Nanobody design against an archaeal ribonuclease H

The target, ribonuclease H from an unclassified archaeon: MRLMDLIINTDGASRGNPGLAGIGAVISNSKGELVGKICKFLGKATNNQAEYEAIIAGLKAARKLTNSKIIVRSDSELVVRQLRGDYSVNNPILKTLHNNVKMLEKCFKEVIYEHIRRDLNELADELANKGIDDECSG

The starting nanobody, numbered sequentially rather than by an antibody scheme: QVQLQESGGGLVQPGGSLRLSCAASGSTSSINIMGWYRQAPGKQRELVAAIFRSGSADYADSVKGRFTISRDNAKNTVYLQMNSLKPEDTAVYYCTALDEILIEFYWGQGTQVTVSS

All structures and changes in binding were computed predictions, not measurements.

1. The first design combined S30N in CDR1 with I101W in CDR3, and it ranked better than the starting nanobody. Ile101 had only grazed the target's Lys37, whereas Trp101 lay against both Lys37 and Leu127. Nearby, the binder's Glu100 gained a salt bridge to Lys37 and its Leu102 met the target's Gly36, while its Ile103 left Gly36 and Ala61. Position 30 had no lasting contact in either form, so the broad indole ring was the likelier source of the gain, although neither edit was tried alone. This design became the template, the best so far and the base for further edits.

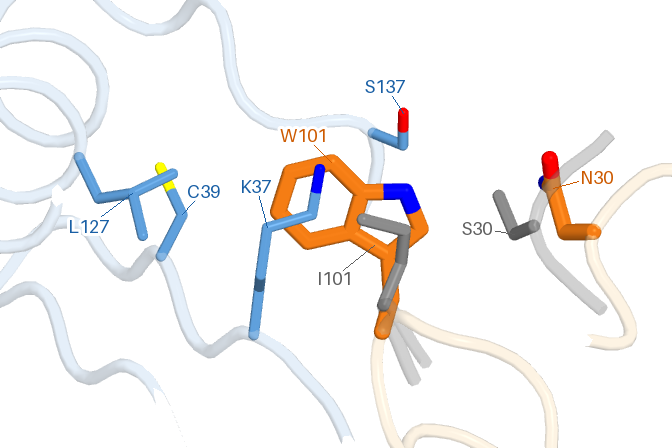
I101W and S30N, with old side chains in gray, new ones in orange and the target's Lys37, Cys39, Leu127 and Ser137 in blue. In every panel, a dashed line is a polar contact in that particular model; the text follows the consensus of the predictions, so the two can differ.

2. D58G and Y59W, both in CDR2, were predicted to diminish binding. Asp58 had formed a salt bridge with the target's Lys31, which glycine could not replace. Trp59 gained a main-chain hydrogen bond with the target's Arg2, and the binder's Tyr37 and Phe52 reached the target's Lys64 backbone and Met4, respectively. These additions evidently did not compensate. The cost may have come from the lost charge pair, the flexibility of glycine or the bulk of tryptophan. The template was kept.

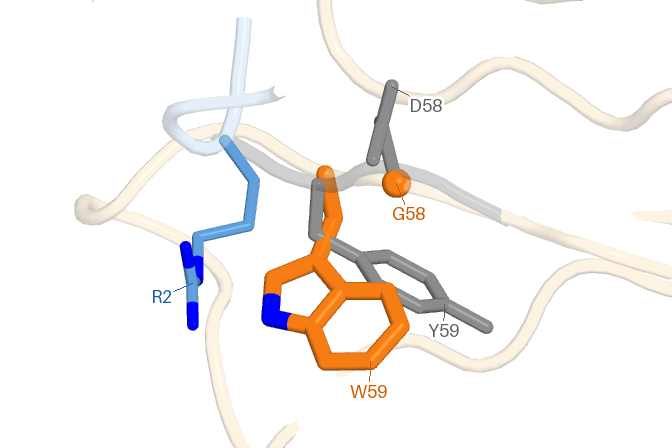
D58G and Y59W near the target's Arg2, with the old binder laid onto the new pose.

3. With N32V in CDR1 and F105Q in CDR3, the design ranked far worse than the template. Asn32 had hydrogen-bonded to the backbone of the target's Leu34. Valine has no polar side-chain group to do this, and it merely brushed Leu34 and Val35. Gln105 lost the faint contact that Phe105 had made with the target's Lys64. The missing hydrogen bond was a plausible cause, but removal of the aromatic ring could also have mattered. Both edits were dropped.

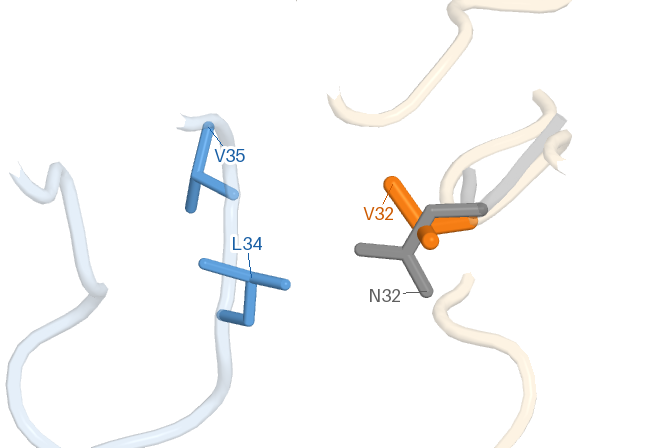
N32V beside the target's Leu34 and Val35.

4. S54D in CDR2 was paired with E100D in CDR3, and predicted binding was greatly reduced. The variant could not be placed reliably on the target, so only the old contacts offered clues. Ser54 had hydrogen-bonded to the target's Glu33, and an aspartate there would probably repel that carboxylate. Glu100 had held the target's Lys37 through a main-chain hydrogen bond, packing and a salt bridge, which a shorter side chain might have strained. Neither edit was retained.

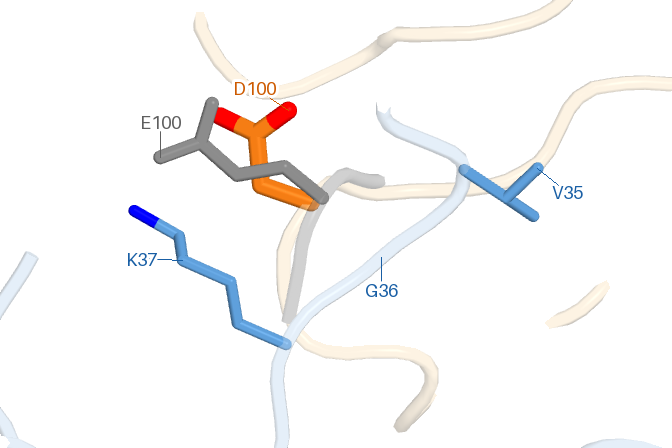
E100D with the target's Val35, Gly36 and Lys37.

5. The design carrying N32F and I103Y ranked far worse. Phe32 rested against the target's Leu34 but could not supply the hydrogen bond of Asn32. Tyr103 only skimmed the target's Cys39, where Ile103 had lacked any stable partner, and the binder's Asp58 lost its salt bridge. As in design 3, a nonpolar residue at position 32 accompanied a large loss, suggesting that packing was a poor substitute for bonding to the target backbone. The template stood.

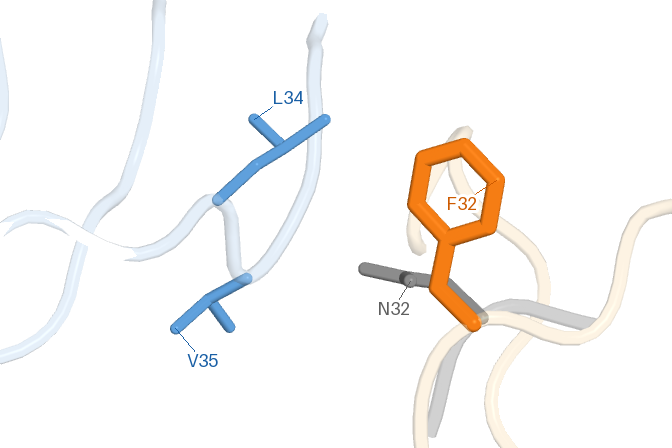
N32F beside the target's Leu34 and Val35.

6. A57D, a single edit in CDR2, left predicted binding essentially unchanged. Ala57 had been in marginal contact with the target's Lys31, and Asp57 hydrogen-bonded to it through the main chain. Meanwhile, the binder's Asp58 lost its salt bridge to the same lysine. One polar contact seemed to have been traded for another, and the edit was not adopted.

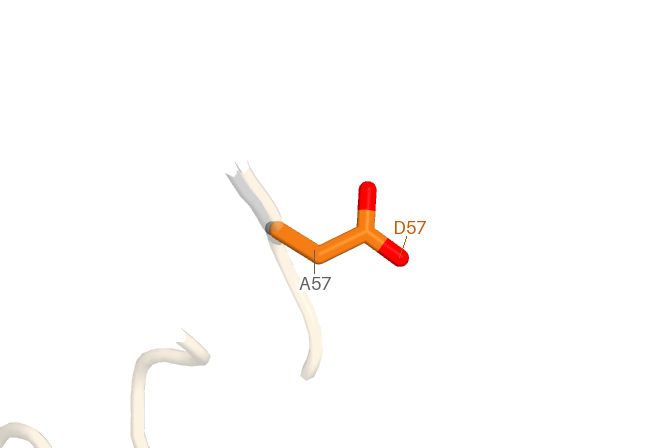
A57D, with no target residue near enough to be drawn.

7. S56N, also alone in CDR2, ranked about level with the template. Ser56 had sat against the target's Glu33, and Asn56 kept that contact while adding a hydrogen bond. Polar groups must give up bonds to water in order to pair, which may explain why the extra bond brought no clear benefit. Ser56 stayed.

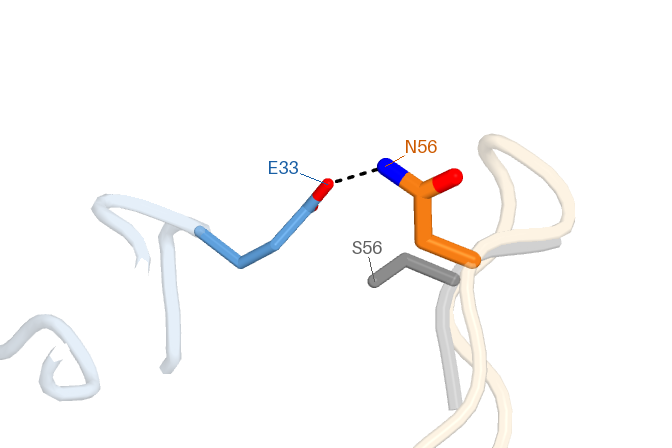
S56N next to the target's Glu33.

8. Together, F52G and S56R were predicted to diminish binding sharply. No trustworthy arrangement of the complex emerged. In the template, Phe52 had covered the target's Glu33 and Val35, with Ser56 also against Glu33. Glycine removed that aromatic surface entirely, a likely reason for the loss. Arginine might have been expected to suit the glutamate, but it either failed to compensate or added crowding of its own. The pair was discarded.

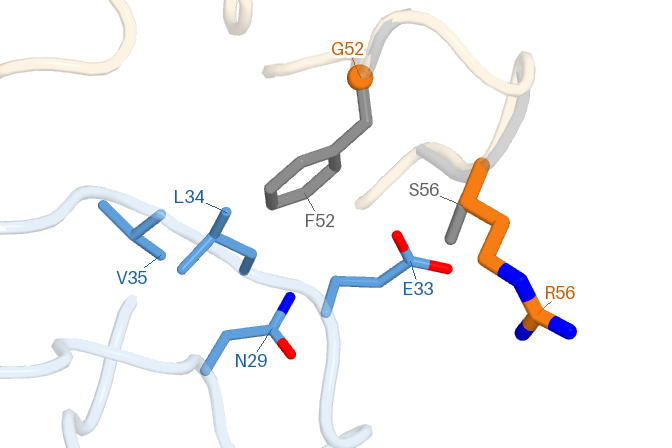
F52G and S56R laid onto the earlier design's pose, with the target's Asn29, Glu33, Leu34 and Val35.

9. E100W and F105R, both in CDR3, gave a design that ranked worse. Trp100 kept the main-chain hydrogen bond with the target's Lys37 and reached Leu34, but gave up the salt bridge and packing with the lysine. Arg105 made only glancing contact with the target's Lys64 and Leu65, and a positive charge was probably ill suited to a lysine and a leucine. Either edit could have been responsible, and neither was carried forward.

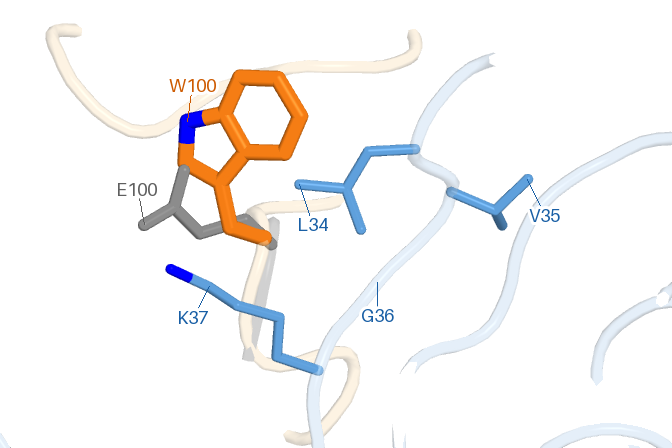
E100W along the target's Leu34, Val35, Gly36 and Lys37.

10. After N32T and A57W, predicted binding was about the same. Thr32 nestled against the target's Leu34 and Val35 and hydrogen-bonded to the backbone of Val35 instead of Leu34. Threonine resembles valine in shape but carries a hydroxyl, so the contrast with design 3 supported a need for hydrogen bonding here, though the partner edits differed. Trp57 scarcely reached the target's Leu3. The binder's Asp58 again lost its salt bridge at no net cost, hinting that it was dispensable. The template remained in place.

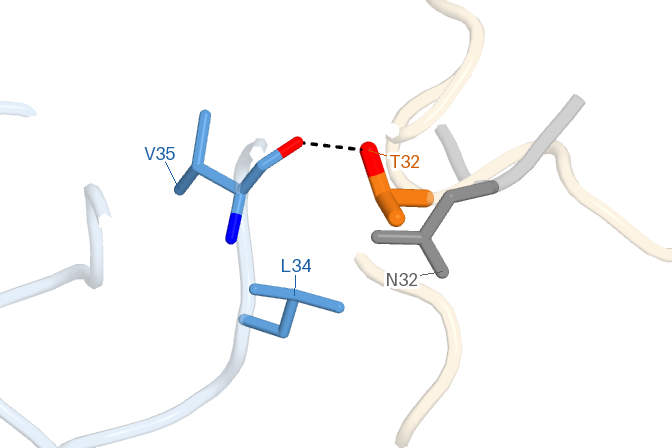
N32T beside the target's Leu34 and Val35.

11. The single CDR3 edit L102K was predicted to boost binding. Leu102 had leaned on the target's Ile27 and Gly36, whereas Lys102 made a main-chain hydrogen bond to the target's Lys64. The binder's neighbouring Ile103 now settled against Gly36, Ile38 and Ala61, between a strand and a helix of the target. The gain therefore seemed to come from a rearranged loop that seated the isoleucine, since the lysine formed no salt bridge. This design became the template.

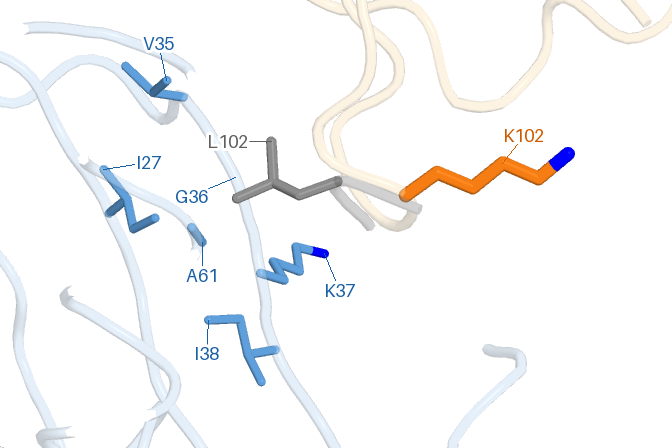
L102K with the target's Ile27, Val35, Gly36, Lys37, Ile38 and Ala61.

12. G35N in CDR1 and F105T in CDR3 ranked far worse than the new template. Phe105 had by now come to rest on the target's Met1 and Leu65, and the smaller threonine held neither. The binder's Ile103 also lost its packing with the target's Lys64. Stripping nonpolar contact from this patch was a reasonable explanation. Binder position 35 did not engage the target in either form, but a larger residue there might have disturbed the nanobody itself. Both edits were set aside.

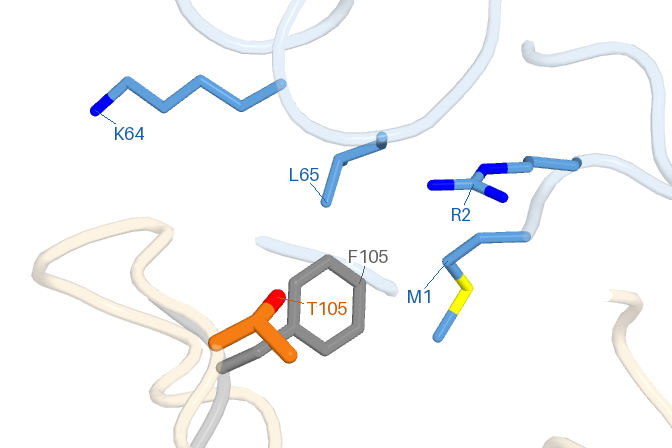
F105T with the target's Met1, Arg2, Lys64 and Leu65.

13. With I103V and F105R, predicted binding was strongly reduced. The modelled complex was too uncertain for new contacts to be read. Ile103 had fitted among the target's Gly36, Ile38, Ala61, Lys64 and Leu65, with Phe105 alongside on Met1 and Leu65. Shortening one side chain and charging the other probably undermined this largely hydrophobic cluster. The template did not change.

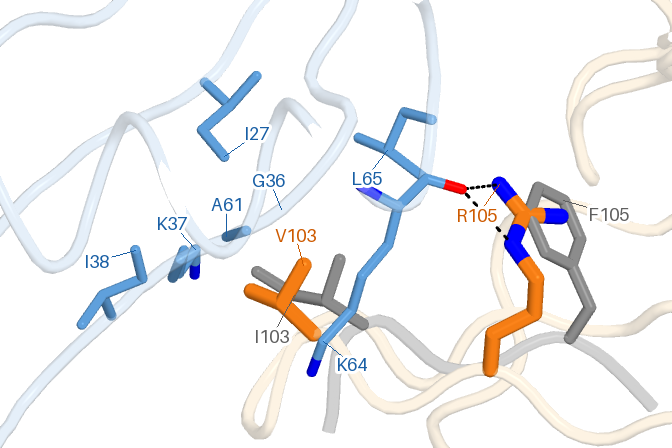
I103V and F105R with target residues including Gly36, Ile38, Ala61, Lys64 and Leu65.

14. The CDR2 edits F52Y and S56I ranked worse. Phe52 had spanned the target's Asn29, Glu33 and Val35. Tyr52 hydrogen-bonded to Asn29 and stayed on Glu33, but lost Val35. Ile56 touched Glu33, as serine had. The new hydroxyl may have drawn the ring off its nonpolar partner, or isoleucine may have been a poor neighbour for a carboxylate. Neither edit was kept.

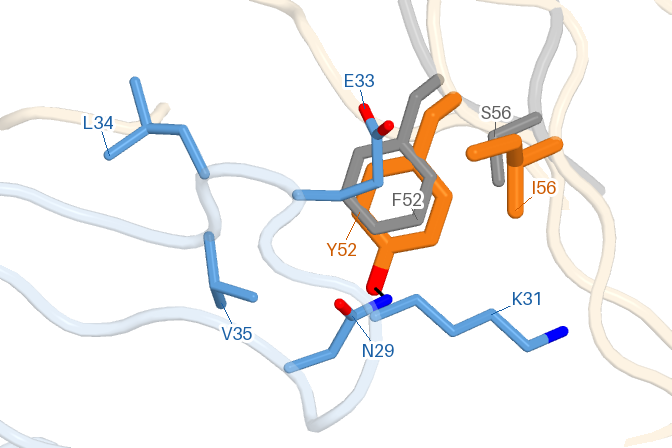
F52Y and S56I with the target's Asn29, Lys31, Glu33, Leu34 and Val35.

15. I33L in CDR1 was combined with E100V in CDR3, and predicted binding was improved. Ile33 had contacted the target's Val35, while Leu33 met Leu3 instead. Val100 gave up the salt bridge with the target's Lys37 but kept the main-chain hydrogen bond and covered Leu34 and Val35. The new nonpolar contacts apparently outweighed the losses, which included a hydrogen bond from the binder's Ala57 to the target's Lys31 and packing between the binder's Ile103 and the target's Lys64. The credit could not be divided, and both edits were carried forward.

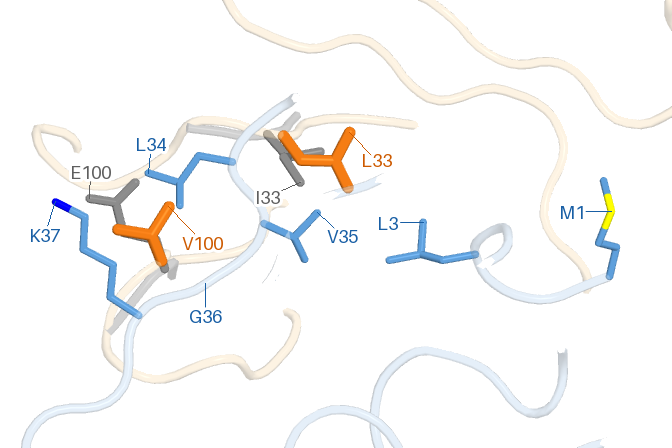
I33L and E100V with the target's Met1, Leu3, Leu34, Val35, Gly36 and Lys37.

Design 15 was the best overall. It carried S30N, I33L, E100V, I101W and L102K, ranked far better than the starting nanobody, and had a confidently predicted interface.

Its sequence: QVQLQESGGGLVQPGGSLRLSCAASGSTSNINLMGWYRQAPGKQRELVAAIFRSGSADYADSVKGRFTISRDNAKNTVYLQMNSLKPEDTAVYYCTALDVWKIEFYWGQGTQVTVSS

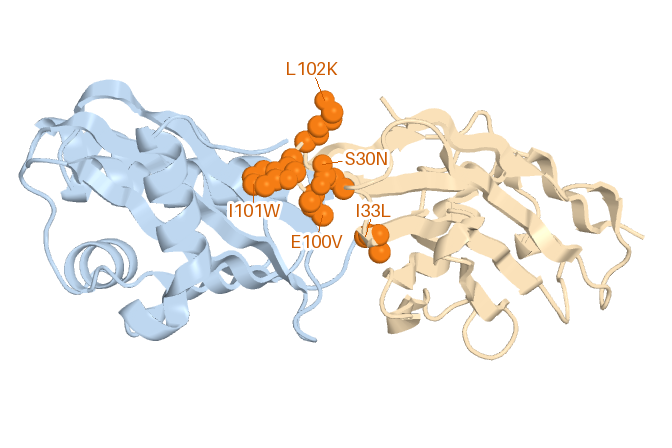
The final complex, with the target in pale blue, the binder in pale orange and side chains that differ from the start as orange spheres.

The predictions favored a binder whose CDR3 bridged the target's Val35 to Cys39 strand and the helix bearing Ala61, Lys64 and Leu65. On the strand, binder position 100 supplied a main-chain hydrogen bond to Lys37, and a compact valine served well there when paired with Leu33. A large aromatic residue at 101 reached across to the target's Leu127. Against the helix, the binder's nonpolar Leu98, Ile103 and Phe105 gathered around Leu65, and lysine was preferred to leucine at 102, apparently because it let Ile103 settle.

In the other loops, the predictions favored a small hydrogen-bonding side chain at binder position 32, either asparagine or threonine, and phenylalanine at 52. Small, neutral polar residues at 54 and 56 suited the target's Glu33. The changes to avoid, all inferred from paired edits, were a nonpolar residue at 32, an acid at 54 and replacement of Phe52 or Phe105. Extra polar contacts in CDR2 brought no predicted gain, whereas better nonpolar fit around CDR3 accompanied each improvement.